Designing an antibody against a NUDIX domain protein

The antibody's variable fragment covered a largely acidic surface on a NUDIX domain-containing protein from Pseudonocardiaceae. Part of the site was a loop crowded with aspartate and glutamate, and part was a helical face displaying a tryptophan and an arginine. All structures were modelled, and every effect on binding was a computational judgment of the modelled interface, with nothing measured.

Target sequence: MNFQFAQKAVVIQDGALLMVRKSAEDPHNPNRWELPGGRMKSHESIDEHLCREIWEEVGLKVAPGRPLSIWSWTMNGGSGAVTVVAVARACDVLDGTITEDNRDEDDYLAESEWVPLDAVLGRDVIPSQEHVLREIVAASLLGASR

Starting design: VH: QVQLQESGPGLVAPSQSLSITCTVSGFELKISSINWVRQPPGKGLEWLGMIRSKGTTYYNSALKSRLSISKDNSKSQVFLKMNSLHTDDTARYYCARRDKDNKDYWGQGTTVTVSS VL: DIVLTQSPASLSASVGETVTITCRASGNAYFALAWYQQKQGKSPQLLVYYISSLADGVPSRFSGSGSGTQYSLKINSLQPDDFGSYYCQHRFSKSKTFGGGTKLEIK

Modelled complex:
């Protein structure tokens, strides 16, 4: 049995959630929306890893905070199944504006966008993240009800 | 297995154009980026430019006016063209790829000498 | 574009010593800093990416560190096979830059 760890950032600013869209070339989830982040493949600490992923994918410098949700999914490949365990973490923006200029050369990402919280669930989201996104949106709207 | 191999003219006269072909195998060029790097004899490495999977190109700003990178996905080939050659362009020219797992692949390079 | 200044340009050291090579960036390189090794007559090989992550097969006596504009490659317990040239590289998506290199000679 093979496990991998992934982290996703929850960045909310002015009533909008930061999201990224998979490009049409993505082999698993073409054109679908998700939280920015990725699988941990380096010797980085968990904070360094999430900061680097967010800087790479969306160009922001963030402060990673508390975990908000944990979930998993299984991917199948020619060499066997891999279960990915993922944690969504609250992140505060420290600096920067959205840019795709820092991305990995061969990534499968398209545009990044601040998506209004009430529009998040109307997007075609990655199925493994749909439940997590519902939880995040519900919690955020309740916190902003004042 | 992943391989990159450069093929170039060897000797070129000043003021002419350089054309080098990078032939790749073991991965799909249409979903991959390729970088070009050169090294003058006894000198350091100099990044020349790159072509992304979708065809977008970026160049070293000091050389941009003389460089052109293109590719043919069906032939698994990437092309470097440099115009208006000077003797200072004498170097070993490499193509290179880094995959999304941060594995790094370089060709063995091809030497181009610019001399009359 | 970010300019990388490596120091020293050359270094002689004995087997078993610990050496440090530095790379100063003209602006914040964030996480986009890598180190390459090039042995005489060979293509460059990646040693370190994302400042401190070792590439596959690289011995743990190599380590990268740094932040902001200051970065270092450290080689503990220098071996004869470590002889060669070392380059830092910054790798933004539109622009890549190598440092000037450090030639490491074994006494």
């Amino acid at each position: 049995m093979n496990f991998q760890f992934a982290q996703k950032a929850v960045v909310i600013q002015d009533g909008a959630l930061l999201m990224v869209r998979k490009s049409a070339e993505d082999p698993h989830n073409p054109n679908r929306w998700e939280l920015p982040g990725g699988r941990m493949k380096s010797h980085e600490s968990i904070d360094e890893h999430l900061c680097r992923e967010i800087w790479e994918e969306v160009g922001l410098k963030v402060a990673p905070g508390r975990p908000l949700s944990i979930w998993s999914w299984t991917m199948n490949g020619g060499s066997g199944a891999v279960t990915v365990v993922a944690v969504a973490r609250a992140c505060d923006v420290l600096d920067g504006t959205i840019t795709e200029d820092n991305r990995d050369e061969d990534d499968y990402l398209a545009e990044s966008e601040w998506v209004p919280l009430d529009a998040v669930l109307g997007r075609d989201v990655i199925p493994s993240q749909e439940h997590v996104l519902r939880e995040i949106v519900a919690a955020s709207l309740l916190g902003a009800s004042r | 297995q992943v391989q990159l191999q450069e093929s170039g003219p060897g000797l070129v006269a000043p003021s002419q154009s350089l054309s080098i072909t990078c032939t790749v195998s073991g991965f799909e060029l249409k979903i991959s980026s390729i970088n070009w790097v050169r090294q003058p004899p006894g000198k350091g490495l100099e990044w020349l430019g790159m072509i992304r999977s979708k065809g977008t190109t970026y160049y070293n700003s000091a050389l941009k006016s003389r460089l052109s990178i293109s590719k043919d996905n069906s032939k698994s080939q990437v092309f470097l063209k440099m115009n208006s050659l000077h003797t200072d362009d004498t170097a070993r020219y490499y193509c290179a790829r880094r995959d999304k797992d941060n594995k790094d692949y370089w060709g063995q390079g091809t030497t181009v000498t610019v001399s009359s | 574009d970010i300019v990388l200044t490596q120091s020293p340009a050359s270094l002689s050291a004995s087997v078993g010593e610990t050496v440090t090579i530095t790379c100063r960036a003209s602006g914040n390189a964030y996480f986009a800093l890598a180190w390459y090794q090039q042995k005489q007559g060979k293509s460059p090989q990646l040693l370190v990416y994302y400042i401190s992550s070792l590439a596959d097969g690289v011995p743990s006596r190599f380590s990268g560190s740094g932040s902001g504009t200051q970065y270092s490659l450290k080689i503990n317990s220098l071996q004869p096979d470590d002889f060669g040239s070392y380059y830092c590289q910054h790798r933004f998506s539109k622009s890549k830059t190598f440092g000037g290199g450090t030639k490491l000679e074994i006494k």

Heavy-chain residues carry the prefix H: and light-chain residues L:, while unprefixed residues belong to the target. Numbering runs sequentially along each chain and follows no antibody scheme.

In the starting model, H:Asn35, H:Met50, L:Arg91 and L:Lys96 gathered around Glu105 in the acidic loop. Salt bridges also joined H:Arg97 to Asp106, L:Lys94 to Asp101 and H:Asp101 to Lys41. On the helix, L:Tyr30, L:Phe31, L:Ala32 and L:Phe92 lay against Trp55. Each round was built on and compared with the working design, the best one up to that point.

1. Valine in place of H:Lys54 left predicted affinity essentially unchanged. The lysine, in CDR-H2, had only grazed Ser23, Glu25 and Leu109, whereas the valine rested against Glu25. A positive charge might seem valuable beside an acidic surface, but this one had no salt bridge to lose. The mutation was not kept.

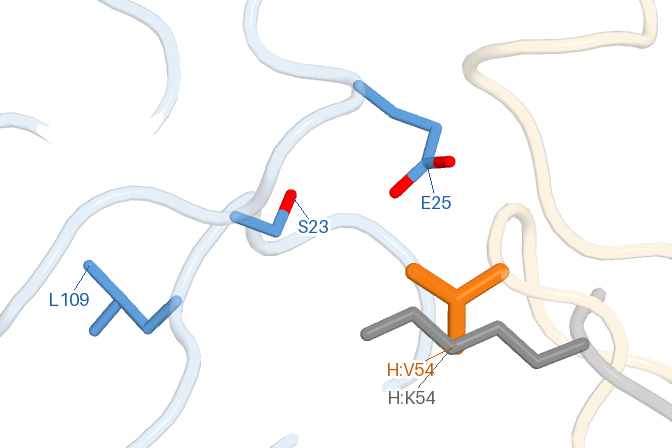
Valine in place of H:Lys54 near Ser23, Glu25 and Leu109, with the old side chain in gray, the new one in orange and target residues in blue. The close-ups each come from a single predicted structure, whose polar contacts are dashed; the text goes by what most predictions agree on, which may be fewer bonds.

2. Leucine in place of L:Ser93 was predicted to stabilize the complex. The serine, in CDR-L3, had hydrogen-bonded to the backbone of Asp101. The leucine held that backbone through its own main chain and laid its side chain against Glu105. Even glutamate has a nonpolar stretch, and covering it may have helped. Elsewhere, H:Arg52 gained a salt bridge with Asp107, H:Ser33 bonded to the Glu105 side chain and H:Lys54 met Glu25, while L:Tyr50 lost its packing against Glu56. This became the working design.

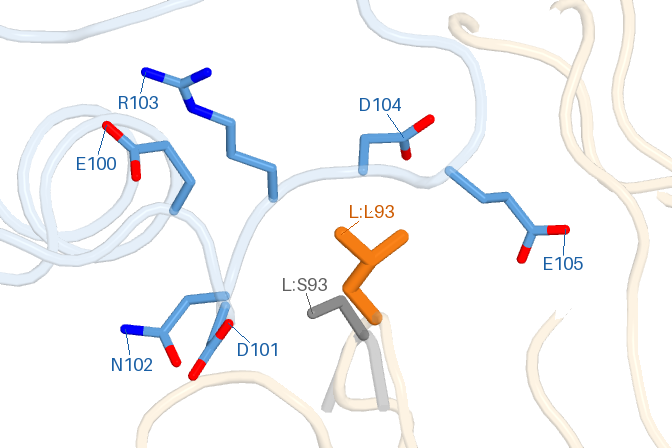
Leucine in place of L:Ser93, beside the target loop from Glu100 to Glu105.

3. Valine in place of L:Tyr49, together with tyrosine in place of L:Ser52, was computed to be unfavorable. The framework tyrosine had brushed Lys41 and Ser42, and the valine made no lasting contact. In CDR-L2, the serine had skimmed His43, while the new tyrosine leaned on Glu48. Farther off, the salt bridges from H:Arg97 to Asp106 and from L:Arg91 to Glu105 disappeared. Losing those probably outweighed the added packing, though neither mutation could be blamed individually. Both were dropped.

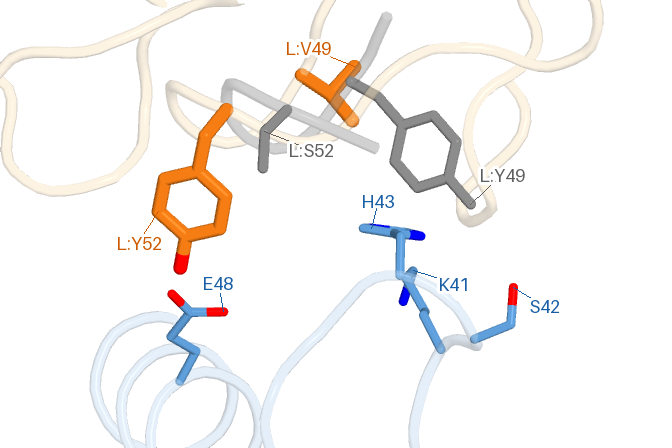
Valine in place of L:Tyr49 and tyrosine in place of L:Ser52, with Lys41, Ser42, His43 and Glu48.

4. With phenylalanine in place of H:Ser53, predicted affinity increased. The serine had made no consistent contact from its position in CDR-H2, but the ring reached Glu25, Asp106 and Tyr108, apparently filling unused space. H:Ile31 also gained a main-chain hydrogen bond to Tyr108, and H:Ser33 switched from the side chain of Glu105 to its backbone. The recently acquired contacts of H:Arg52 with Asp107 and H:Lys54 with Glu25 were lost. The phenylalanine joined the working design.

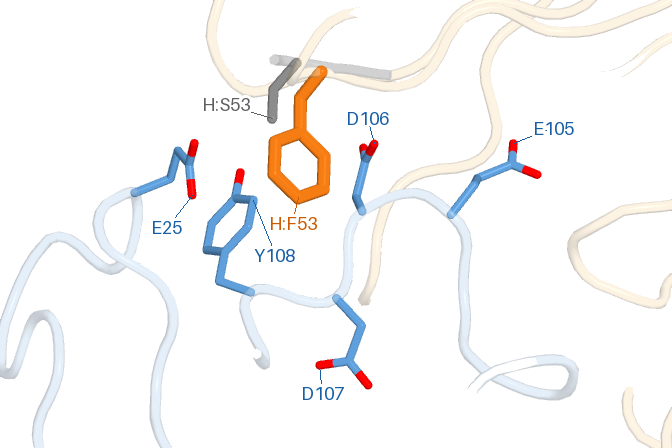
Phenylalanine in place of H:Ser53, with Glu25, Asp106 and Tyr108 among the target residues shown.

5. Lysine in place of H:Arg52 was predicted to destabilize the complex severely. The arginine had hydrogen-bonded to the backbone of Glu105, and the lysine bonded to the backbone of Arg103 instead. Both side chains are positive, so the difference probably lay in geometry: arginine reaches farther and spreads its hydrogen-bond donors across a flat group. That one shifted bond did not fully explain so large a penalty. The arginine stayed.

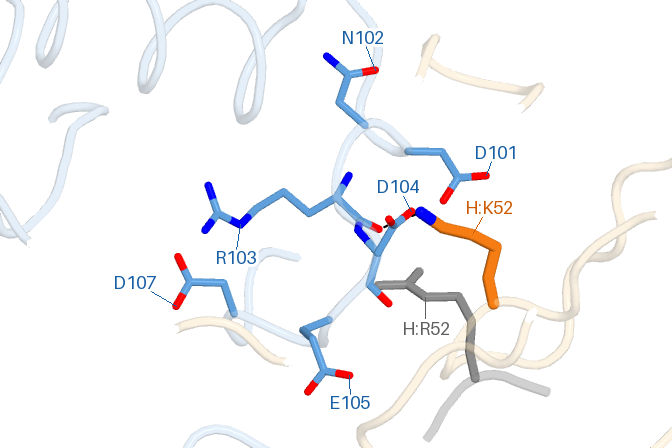
Lysine in place of H:Arg52, beside the loop containing Arg103, Asp104 and Glu105.

6. Histidine in place of L:Tyr30 was computed to be about neutral. Both rings sat against Trp55, suggesting that this CDR-L1 position could manage with a smaller aromatic group and did not depend on the tyrosine hydroxyl. The working design kept its tyrosine.

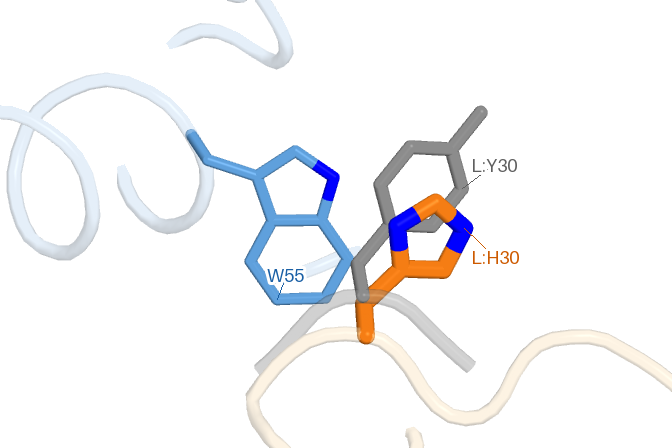
Histidine in place of L:Tyr30, next to Trp55.

7. Predicted affinity decreased with aspartate in place of H:Ser33. This CDR-H1 serine had hydrogen-bonded to the backbone of Glu105 and to Asp106. The aspartate still touched both residues, but it lost the bond to Glu105 and brought a negative charge close to Asp106. Repulsion probably unsettled the area, since H:Arg52 and L:Leu93 also let go of Glu105, and H:Phe53 of Asp106. The mutation was discarded.

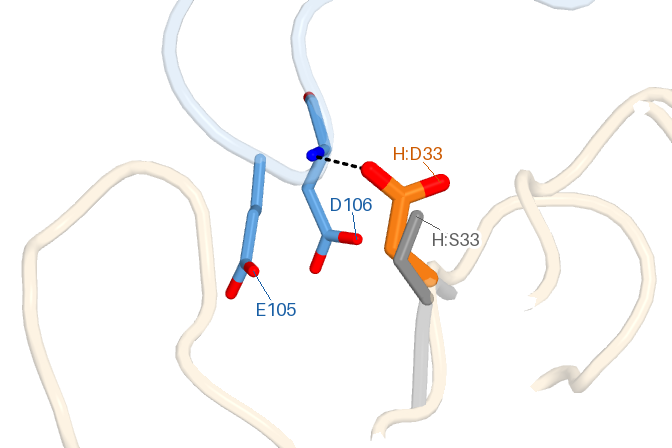
Aspartate in place of H:Ser33, with Glu105 and Asp106.

8. Valine in place of L:Leu54 made no appreciable difference to predicted affinity. Either residue had only glancing contact with His43, so shortening this CDR-L2 side chain presumably gave up little. The leucine was retained.

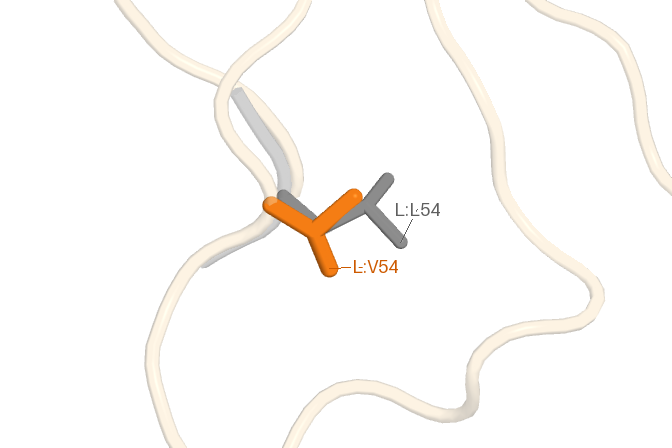
Valine in place of L:Leu54, with no target residue near enough to be drawn.

9. Serine in place of L:Phe31, combined with serine in place of L:Ala32, was predicted to destabilize the complex. The phenylalanine had spanned Cys51, Arg52 and Trp55 on the helix, whereas its replacement reached only Arg52. Position L:32 lost its contact with Trp55, and the hydrogen bond from L:Tyr50 to Glu56 went as well. Small polar side chains seemed a poor cover for this patch, although the round could not separate the two mutations. Neither was carried forward.

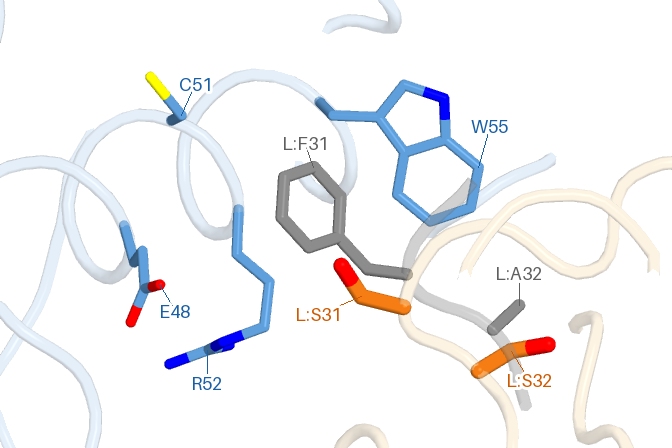
Serines in place of L:Phe31 and L:Ala32, facing Glu48, Cys51, Arg52 and Trp55.

10. Tyrosine in place of L:Leu93 was computed to be unfavorable. The ring touched Asp101 and Glu105, as the leucine had, and extended to Glu100 and Arg103, while L:Phe92 picked up Asn102. However, the main-chain hydrogen bond with Asp101 vanished. Both serine and leucine had bonded to that backbone, so the bulkier ring may have bought wider contact at the cost of a close fit. Leucine remained in the working design.

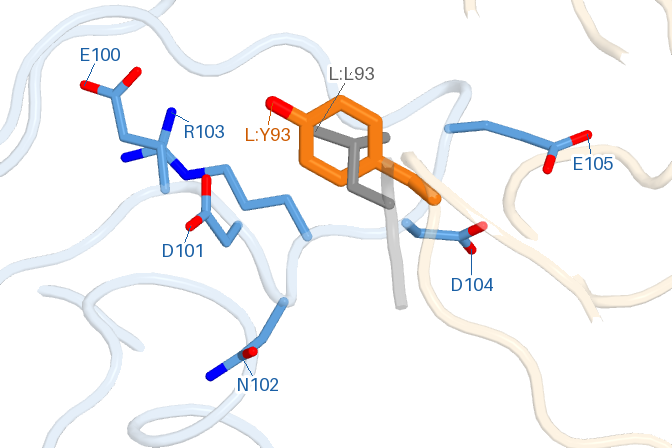
Tyrosine in place of L:Leu93, along the loop from Glu100 to Glu105.

11. Tyrosine in place of L:Phe31, along with histidine in place of L:Ser52, increased predicted affinity. The tyrosine preserved the contacts with Cys51, Arg52 and Trp55. The serine had by now no stable partner, while the histidine nestled against Glu44 and hydrogen-bonded to Glu48, a natural role for a ring that can donate to a carboxylate. The new contacts belonged to the histidine, but neither mutation was tested alone, so the credit stayed with the pair. Both entered the working design.

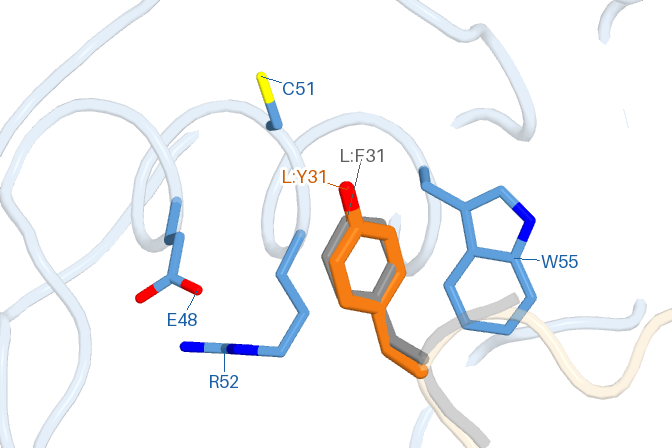
Tyrosine in place of L:Phe31, with Glu48, Cys51, Arg52 and Trp55.

12. Leucine in place of H:Phe53 lowered predicted affinity. The phenylalanine had been touching Glu25, Asp106, Asp107 and Tyr108, and the leucine kept only Tyr108. A new salt bridge from H:Lys54 to Glu25 and packing of H:Arg52 against Glu105 did not compensate. Taken with the original serine, this suggested that the site rewarded the breadth of a ring more than hydrophobicity alone. Phenylalanine was kept.

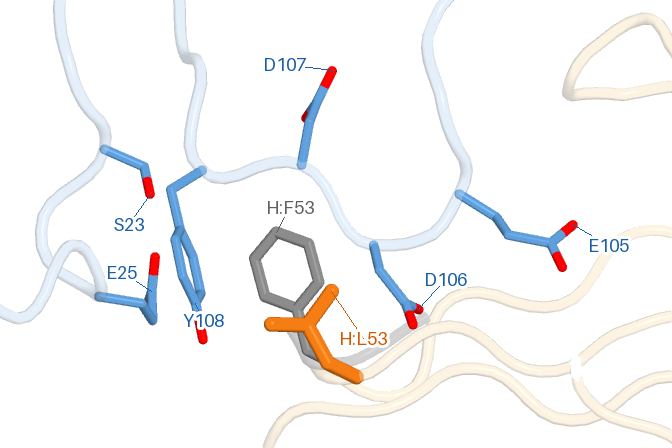
Leucine in place of H:Phe53, with Glu25, Asp106, Asp107 and Tyr108.

13. Serine in place of L:Tyr31 was computed to be unfavorable. As in round 9, the serine touched Arg52 but lost Cys51 and Trp55, and L:Tyr50 gave up its hydrogen bond to Glu56. L:Tyr50 gained contact with Glu44, while L:Leu93 stopped packing against Asp101. Because L:Ala32 was untouched this time, removing the ring was by itself enough to incur a penalty, probably by uncovering the helix. The tyrosine stayed.

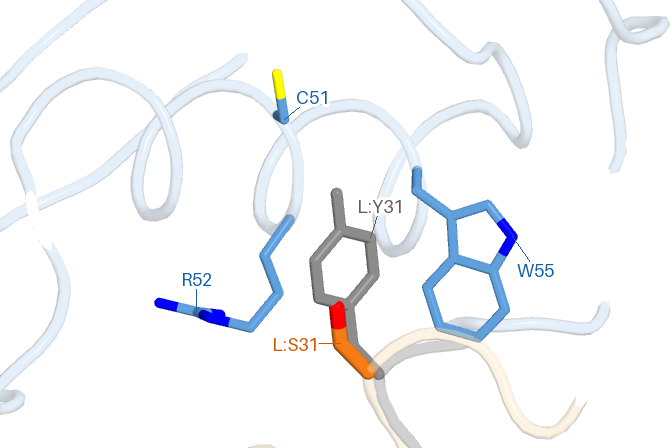
Serine in place of L:Tyr31, opposite Cys51, Arg52 and Trp55.

14. With threonine in place of H:Ile31, predicted affinity held roughly level. The threonine maintained the main-chain hydrogen bond from CDR-H1 to Tyr108 but lacked the isoleucine's packing against that residue. L:Lys94 also lost its packing against Asp101. The backbone bond thus appeared to matter more than the side-chain contact. The working design was left as it was.

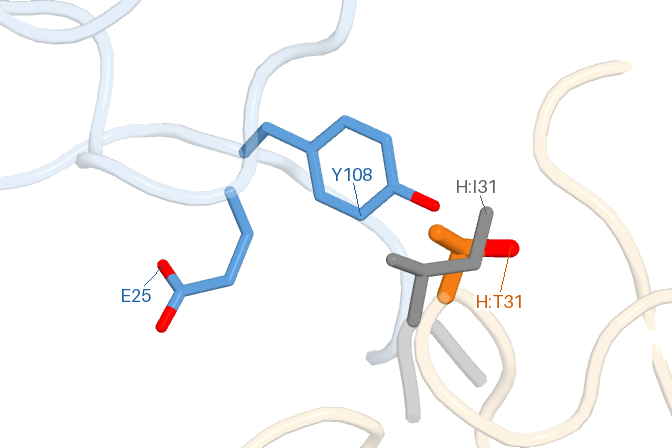
Threonine in place of H:Ile31, near Glu25 and Tyr108.

15. Aspartate in place of H:Ile31 was predicted to destabilize the complex. It formed a hydrogen bond to Tyr108, but the isoleucine's main-chain bond and packing were both gone. Since threonine had shed the packing without evident cost, the likelier causes were the lost backbone bond or a negative charge near an acidic surface. The mutation was not adopted.

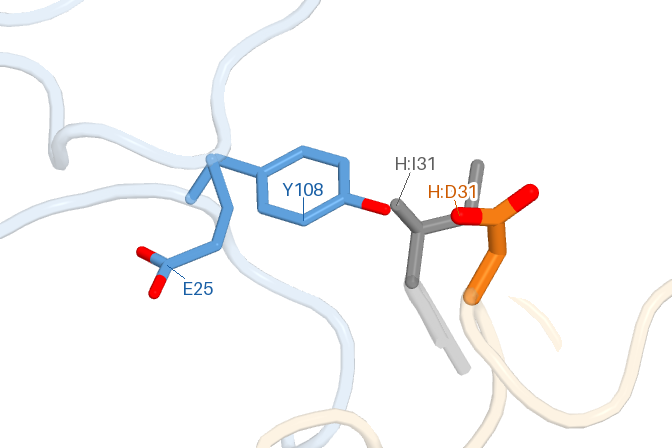
Aspartate in place of H:Ile31, near Glu25 and Tyr108.

The best design overall was the one from round 11, carrying H:Phe53, L:Tyr31, L:His52 and L:Leu93. Its predicted affinity was far higher than that of the starting design, and its interface was modelled with confidence.

Final design: VH: QVQLQESGPGLVAPSQSLSITCTVSGFELKISSINWVRQPPGKGLEWLGMIRFKGTTYYNSALKSRLSISKDNSKSQVFLKMNSLHTDDTARYYCARRDKDNKDYWGQGTTVTVSS VL: DIVLTQSPASLSASVGETVTITCRASGNAYYALAWYQQKQGKSPQLLVYYIHSLADGVPSRFSGSGSGTQYSLKINSLQPDDFGSYYCQHRFLKSKTFGGGTKLEIK

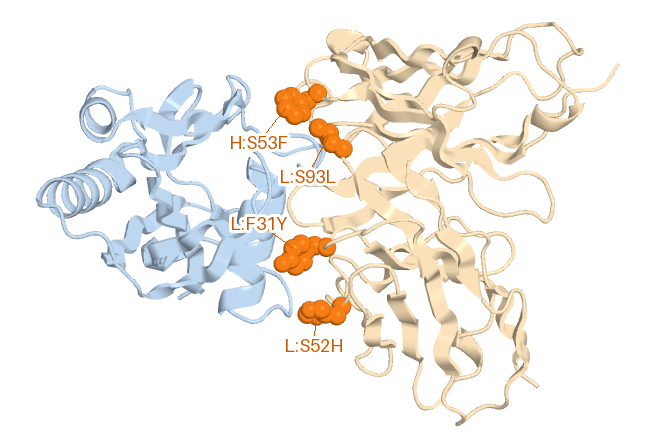
The whole final complex, with the target in pale blue, the binder in pale orange and side chains that differ from the start as orange spheres.

At the acidic loop, the predictions favored positive charges and well-placed hydrogen bonds. L:Arg91 and L:Lys96 paired with Glu105, H:Arg97 with Asp106 and L:Lys94 with Asp101, although these positions were never varied. H:52 called specifically for arginine over lysine, and H:33 for a small neutral donor over aspartate. Around this core, the preferred side chains were a broad ring at H:53 and a medium-sized aliphatic group at L:93, with isoleucine or threonine at H:31 preserving the backbone bond to Tyr108.

On the helix, the predictions favored an aromatic residue at L:31 covering Cys51, Arg52 and Trp55, best of all as tyrosine accompanied by L:His52 near Glu48. Positions H:54, L:30 and L:54 tolerated the replacements tried. The changes to avoid were aspartate at H:31 or H:33, shrinking the rings at H:53 or L:31 to non-aromatic side chains, extra bulk at L:93 and, above all, lysine in place of H:Arg52.